A phenylalanine in a loop just beyond a target helix marked the site on this gamma-glutamylcyclotransferase family protein from Verrucomicrobiae. The binder was an 81-residue minibinder with three helices. All structures were computer models, and all effects on binding were predicted from them rather than measured.

Target sequence: MRLNEAIDRRALRTGIHSVEVRTRRLTEMAAAGTFADMESVFVYGTLRRGGSNHFRMDGAEFVAAGTVRGRLYHIDWYPGLVLDENAGEVPGEIHQVSAGMLDELDRFEGPQYRRVRVEVNGGGDHRSPLSAWLWEWLGPVDEGRRIISGDWLSHKK

Starting binder: SESSESEEEEDRRRVEEYKRKFRRMRRRIEELKRRASGEQARLYDLLKELVNILINNPGMSHRPLFIFFELIKFLIEELQQ

The predicted pose of the binder on its target:
């Protein structure tokens, strides 16, 4: 009951009221010129829209879909990405987050991930691709648990 | 160095490109507002206010301008239903 109410409130926030709140927030940021407080992150797993931990992105703003090249592995309840320019594309999303939220996400991901800077394919214009932070898996991988499609949300659980 | 100056020149050029994009977006918002009424028309006015701030902001580099452009584009699309 309480969880369903929280989900319902989020759905209502995506309507007309949500547009007004988001516009006023962007206006404050634009007027203040506060770009040091904005960070782009690329999420490829449970933080994506529709993912099991997407609620941790509350307050973030979706910017664009895109891909990075790498090998995606089923680690546990969550995936791990190992960047590899010779591998296939891994779909994900760029979101804009505050510096404080970036710190919270660092704590959530933990020590077996390293936050690294990547250029996201399809995440910017053709002359200025958007770079973003992502969390690269540093732990052991099992080649038998590789997700060949690279797509966490559409793979069989 | 020359590399740093070249990057600043490229950024200024891209900033002007985005300001032109924002001016086109402002014209689109004005068109959409003419067909809107009530609360929707007021929300288009808020979006236009935001776009004007971005057009006139002297200190932004092009990457934040791209991000604002994409976010505003999504808001306009949401408002059009």
């Amino acid at each position: 009951m309480r969880l369903n109410e929280a989900i319902d409130r989020r759905a209502l926030r995506t309507g007309i009221h949500s547009v007004e709140v988001r516009t006023r927030r962007l206006t404050e940021m634009a007027a203040a010129g506060t770009f040091a407080d904005m960070e782009s992150v690329f999420v490829y797993g449970t933080l994506r829209r529709g993912g099991s931990n997407h609620f941790r992105m509350d307050g973030a703003e979706f910017v664009a879909a895109g891909t990075v090249r790498g090998r995606l592995y089923h680690i546990d309840w969550y995936p791990g990405l190992v960047l590899d320019e010779n591998a296939g594309e891994v779909p994900g999303e760029i979101h804009q987050v505050s510096a404080g939220m970036l710190d919270e996400l660092d704590r959530f991901e933990g020590p077996q991930y390293r936050r690294v800077r990547v250029e996201v394919n399809g995440g910017g214009d053709h002359r200025s691709p958007l770079s973003a932070w992502l969390w690269e898996w540093l732990g052991p991988v099992d080649e038998g648990r590789r997700i060949i499609s690279g797509d966490w949300l559409s793979h069989k659980k | 160095s020359e590399s740093s100056e070249s990057e600043e020149e490229e950024d200024r050029r891209r900033v002007e490109e985005y300001k032109r994009k924002f001016r086109r977006m402002r014209r689109r918002i004005e068109e959409l507002k003419r067909r809107a009424s009530g609360e929707q028309a007021r929300l288009y006015d808020l979006l236009k206010e935001l776009v004007n701030i971005l057009i006139n902001n002297p200190g932004m580099s092009h990457r934040p301008l791209f991000i604002f452009f994409e976010l505003i584009k999504f808001l306009i699309e949401e408002l059009q239903q």

That phenylalanine, target Phe35, met binder Met60, Pro64 and Phe68. The binder's second helix ran along the target helix from Ile16 to Ala31, its third reached the strand carrying target Phe62 and Val63, and its first faced the loop around target Asp125 and Arg127. Each step made replacements in the baseline, the best binder up to that point.

The first step changed arginine 14 to glutamate, lysine 48 to isoleucine and leucine 75 to glutamate, and the variant was predicted to bind about as strongly as the start. Position 14 traded a salt bridge with target Asp125 for a like-charge pairing, while position 48 had no stable contact in either form. Glu75 still lay against target Val19 and Arg22 and formed a salt bridge with the latter, as binder Glu78 lost its own. None was kept.

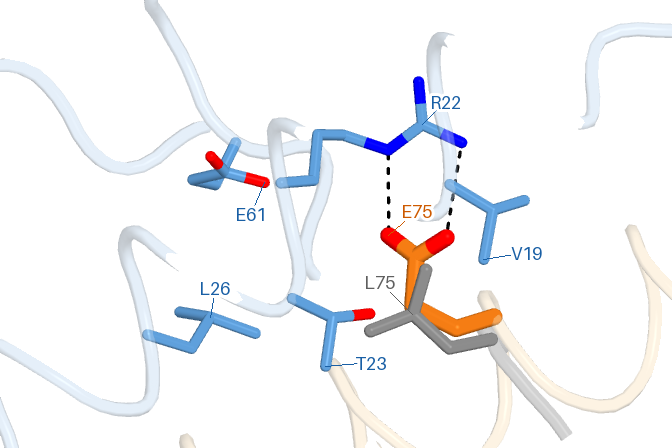
Leucine 75 to glutamate near target Val19 and Arg22, with the old side chain gray, the new one orange and target residues blue. These views use one predicted model apiece and draw its polar contacts as dashes; the text goes by what most predictions agree on, which may be fewer bonds.

Following the replacement of leucine 43 with arginine, the complex showed essentially unchanged predicted binding. This second-helix position gave up its packing against target Ile16 and Glu20, while contacts appeared elsewhere, including binder Leu50 with target Thr23. The leucine seemed dispensable, although the baseline retained it.

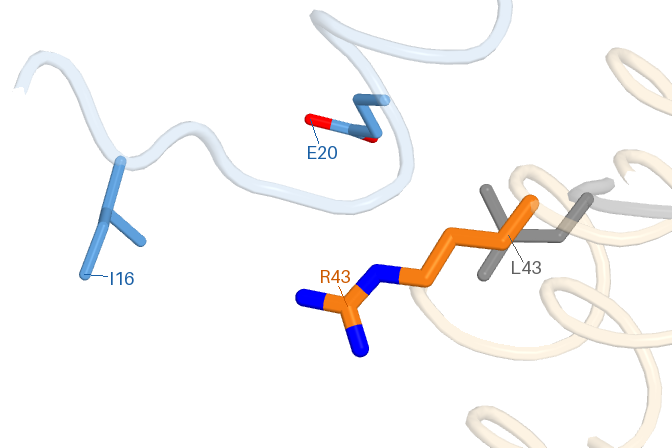
Leucine 43 to arginine, with target Ile16 and Glu20.

Relative to the baseline, changing arginine 42 to glutamine and phenylalanine 68 to lysine made a far poorer predicted binder, which was discarded. Arg42 had formed a salt bridge with target Glu20, and Phe68 had nestled among target Leu26, Met29, Ala30, Phe35 and Met38. The variant could not be placed reliably. A charge in that nonpolar patch was a plausible cause, but the missing salt bridge could also have contributed.

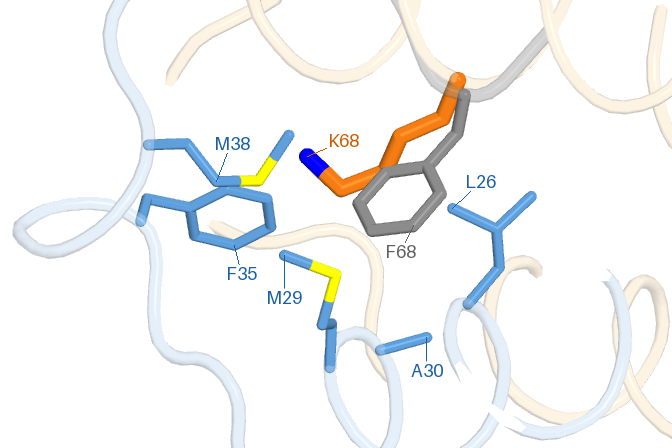
Phenylalanine 68 to lysine, laid onto the baseline's pose among target Leu26, Met29, Ala30, Phe35 and Met38.

The leucine 50 to glutamate variant was computed to bind far worse and was dropped. From the middle of the second helix, Leu50 had rested on target Leu26 and Thr27. No dependable arrangement emerged with glutamate, probably because burying a carboxylate there would strip away its water without supplying an opposite charge.

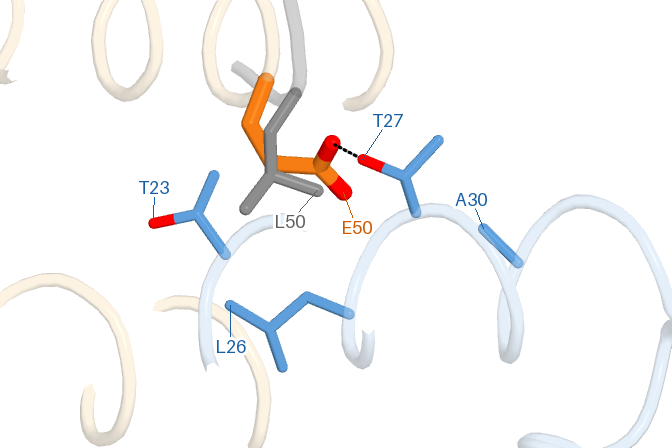
Leucine 50 to glutamate, with target Thr23, Leu26, Thr27 and Ala30.

The next step changed leucine 54 to aspartate, methionine 60 to tyrosine and leucine 79 to tryptophan, giving a variant expected to bind much less strongly. Leu54 had touched target Ala30, Met60 had touched target Phe35, and Leu79 had only grazed target Ile16. The variant's placement was uncertain, so the cost of the new charge could not be separated from that of the bulkier rings. The baseline stood.

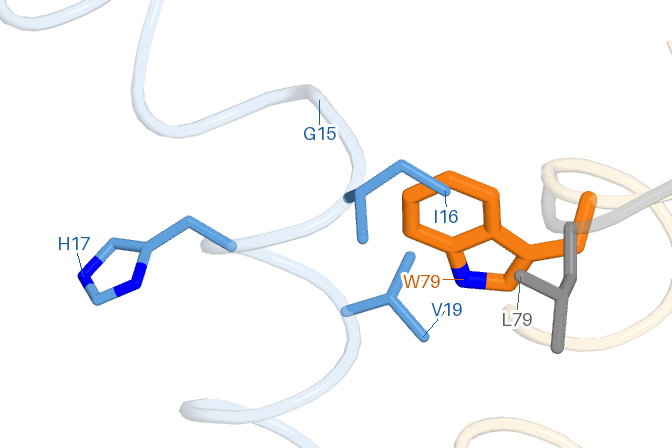
Leucine 79 to tryptophan, laid onto the baseline's pose near target Ile16, His17 and Val19.

After the replacements arginine 14 to glutamate, phenylalanine 74 to glutamine and leucine 75 to glutamate, the complex showed severely impaired predicted binding. It had no trustworthy pose and was set aside. Both glutamates had been tolerated in the first step, so suspicion fell on position 74 in the third helix, where the ring had covered target Phe62 and Val63. The comparison was imperfect because that earlier variant also carried Ile48.

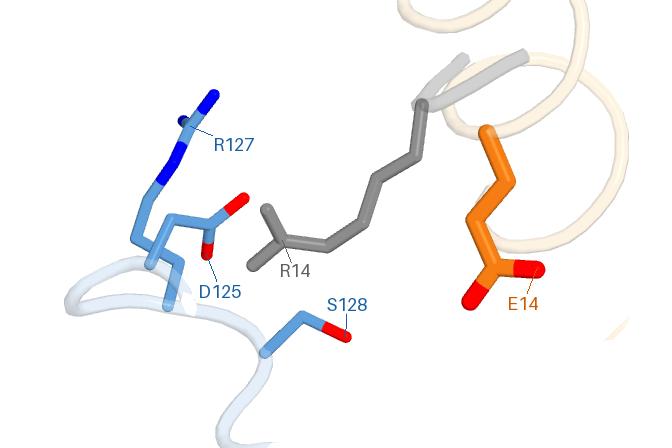
Arginine 14 to glutamate, laid onto the baseline's pose beside target Asp125, Arg127 and Ser128.

Changing leucine 43 to methionine made a roughly equivalent binder in the predictions. Methionine, also nonpolar and similar in size, preserved the packing against target Ile16 and Glu20. Elsewhere, binder Ile67 reached target Phe35 and binder Arg14 lost its salt bridge with target Asp125. The replacement was not adopted.

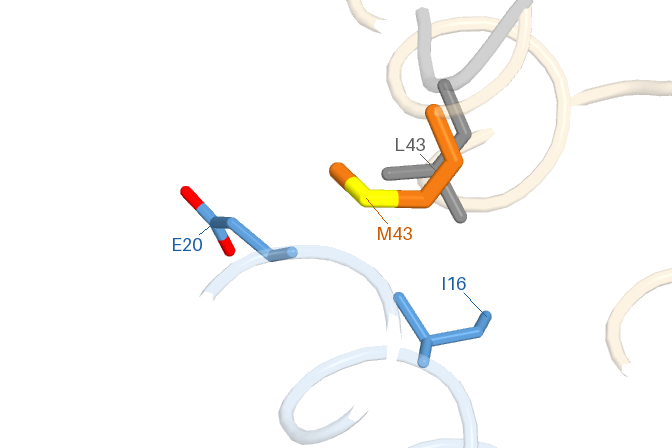
Leucine 43 to methionine, with target Ile16 and Glu20.

The variant combining glutamate 39 to methionine with leucine 50 to lysine was predicted to bind far worse and was rejected. It removed a negative charge near target Glu20, but introduced a positive one where leucine had met target Leu26 and Thr27, and no reliable pose resulted. Although the lysine was not tested alone, the result agreed with the earlier glutamate in suggesting that position 50 needed a nonpolar side chain.

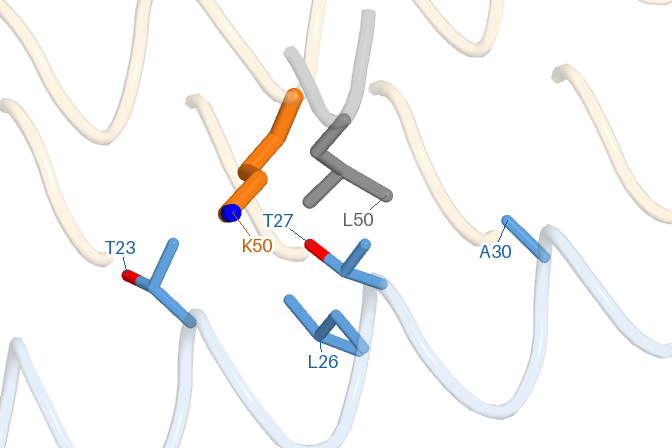
Leucine 50 to lysine, with target Thr23, Leu26, Thr27 and Ala30.

The leucine 46 to aspartate variant was expected to bind about as strongly as the baseline, which stayed in place. Leu46 had leaned on target Glu20 and Arg24, whereas the aspartate only brushed target Thr23. One helical turn from position 50, a charge was thus tolerated, perhaps because these surroundings were more polar.

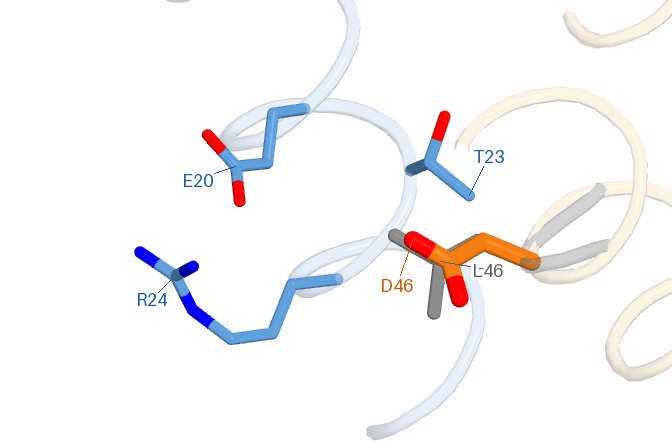
Leucine 46 to aspartate, with target Glu20, Thr23 and Arg24.

Following phenylalanine 68 to alanine, modelled binding was about the same, and the baseline was retained. Of the ring's nonpolar partners, alanine held only target Phe35, while binder Pro64 shifted from that residue to target Ala36. The large ring was apparently unnecessary, suggesting that its loss alone had not caused the result with Gln42 and Lys68.

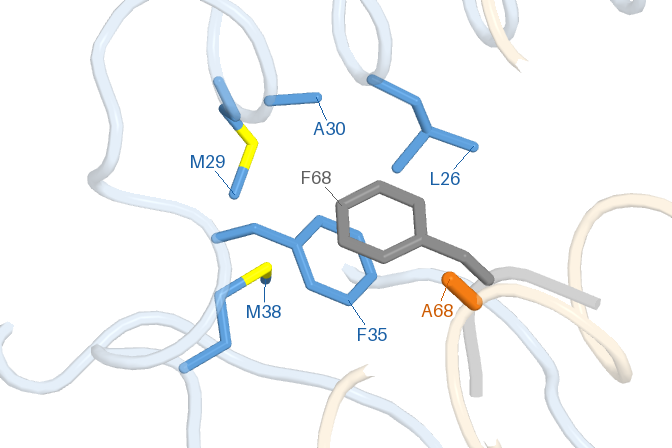
Phenylalanine 68 to alanine, with target Leu26, Met29, Ala30, Phe35 and Met38.

Together, glutamate 2 to leucine, leucine 43 to alanine and isoleucine 53 to valine made a better predicted binder, and all three entered the baseline. Position 2 had no lasting target contact, Ala43 only skimmed target Ile16 and Glu20, and Val53 kept the packing against target Ala30 and Ala31. Binder Leu46 and Leu50 gained contact with target Thr23, and binder Glu39 no longer sat close to target Glu20. Smaller side chains may have let the second helix settle differently, but no single replacement could be credited.

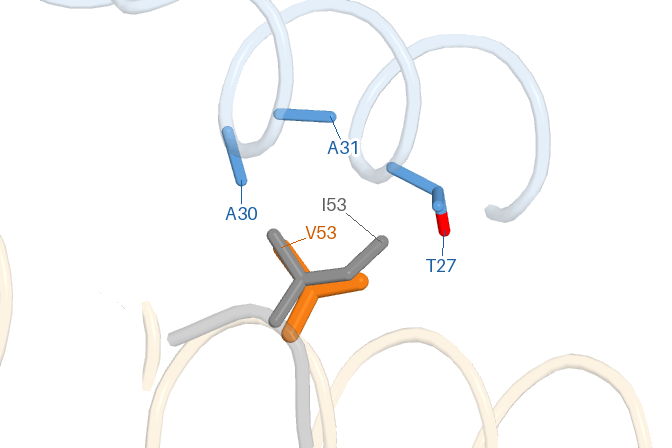
Isoleucine 53 to valine, with target Thr27, Ala30 and Ala31.

The phenylalanine 74 to asparagine variant was computed to bind better and became the baseline. Where the ring had simply rested against target Phe62, the small amide hydrogen-bonded to that residue's backbone. An exposed strand can offer unpaired backbone groups, and asparagine seemed well placed to satisfy one. Binder Leu54 also regained contact with target Ala30.

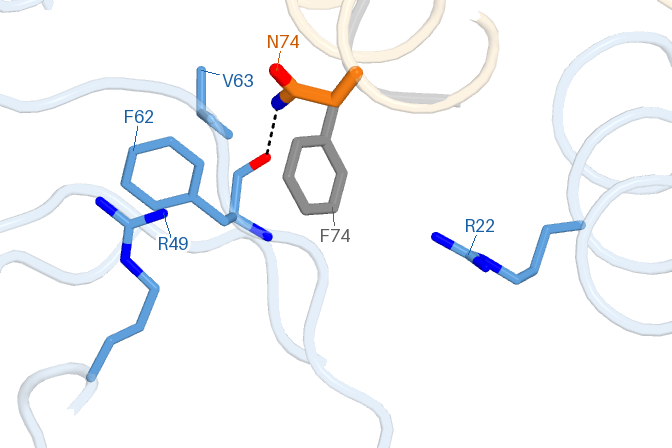
Phenylalanine 74 to asparagine, with target Arg22, Arg49, Phe62 and Val63.

The variant pairing arginine 14 to glutamate with histidine 62 to alanine was predicted to bind more strongly, and both replacements were carried forward. In this baseline, Arg14 had lain against the like-charged target Arg127 without its original salt bridge. Glu14 removed that pairing and kept a hydrogen bond to target Ser128, while Ala62, early in the third helix, gave up the histidine's bond to the same serine. Reduced repulsion was a possible explanation, though neither replacement was tested alone.

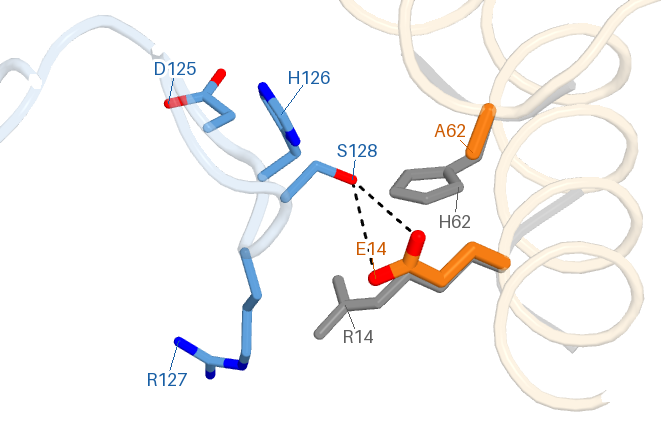
Arginine 14 to glutamate and histidine 62 to alanine, with target Asp125, His126, Arg127 and Ser128.

Following asparagine 74 to glutamine, the complex showed greatly impaired predicted binding, so asparagine stayed. Asn74 had by then hydrogen-bonded to the backbone of target Phe62 and Val63. Glutamine still touched Phe62 but lost those bonds. Its extra methylene probably carried the amide out of position, leaving neither asparagine's fit nor phenylalanine's broad nonpolar surface.

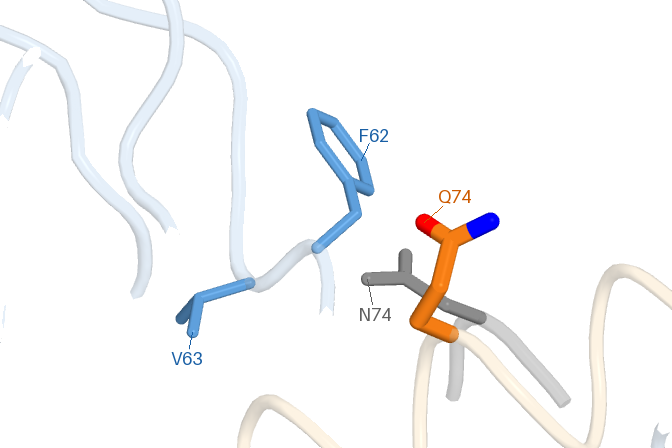
Asparagine 74 to glutamine, with target Phe62 and Val63.

Relative to the baseline, alanine 43 to arginine, arginine 63 to tryptophan and isoleucine 67 to leucine made a poorer predicted binder and were not kept. Arg43 gained a salt bridge with target Glu20, but binder Glu39 and Gln40 lost contact with target Ile16. In the third helix, Trp63 exchanged hydrogen bonds to target Ser40 and the Ser131 backbone for packing against Leu130. Position 67 moved from target Phe35 and Gln96 to Met38 and Val63. The lost hydrogen bonds may have mattered, but the effects could not be separated.

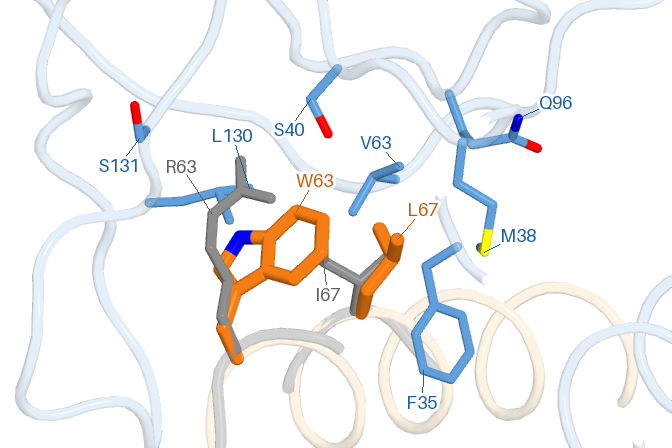
Isoleucine 67 to leucine and arginine 63 to tryptophan, with target Phe35, Met38, Ser40, Val63, Gln96, Leu130 and Ser131.

The leucine 75 to asparagine variant was expected to bind worse, and leucine remained. Asparagine still touched target Val19 but replaced the packing against target Arg22 with a hydrogen bond. Since glutamate had kept that packing in the first step, covering the arginine's side chain may have mattered more than adding a polar bond.

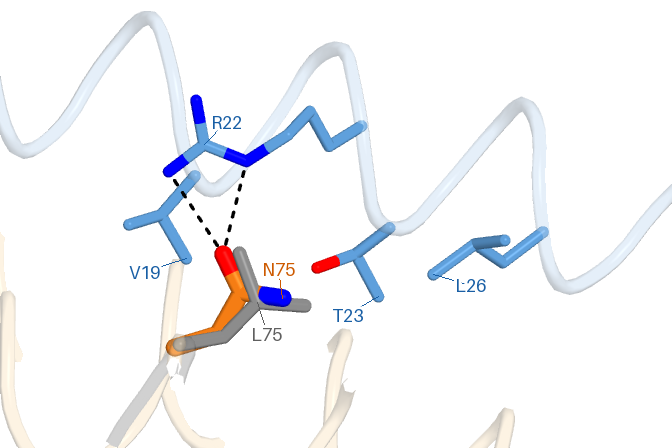
Leucine 75 to asparagine, with target Val19, Arg22, Thr23 and Leu26.

The best design overall carried glutamate 2 to leucine, arginine 14 to glutamate, leucine 43 to alanine, isoleucine 53 to valine, histidine 62 to alanine and phenylalanine 74 to asparagine. It was predicted to bind far better than the start.

Final binder: SLSSESEEEEDRREVEEYKRKFRRMRRRIEELKRRASGEQARAYDLLKELVNVLINNPGMSARPLFIFFELIKNLIEELQQ

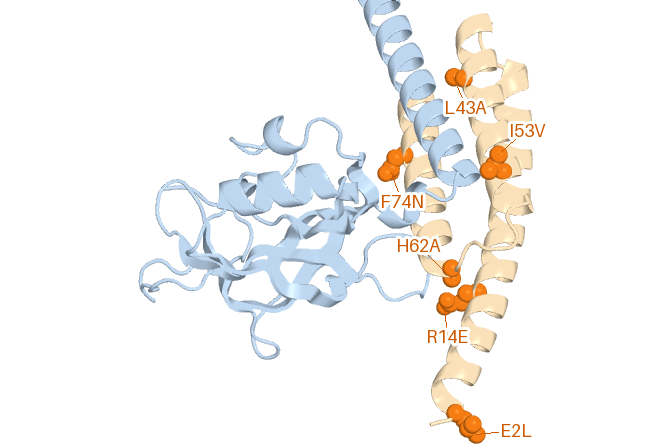
The whole final complex, with the target pale blue, the binder pale orange and side chains that differ from the start as orange spheres.

Against this target, the predictions favored a nonpolar center bordered by well-placed polar groups. The clearest preferences were leucine at binder position 50, against target Thr23, Leu26 and Thr27, and asparagine at 74, against the backbone of target Phe62 and Val63. Position 75 suited a side chain able to cover target Val19 and Arg22. Arg63 and Ile67 were supported only jointly, as were the smaller residues at 43 and 53 alongside Leu2, and Glu14 alongside Ala62. Position 46 tolerated aspartate and position 68 tolerated alanine. The predictions argued against a charge at binder position 50, glutamine at 74, asparagine at 75 and, less certainly, lysine at 68 in the nonpolar patch around target Phe35.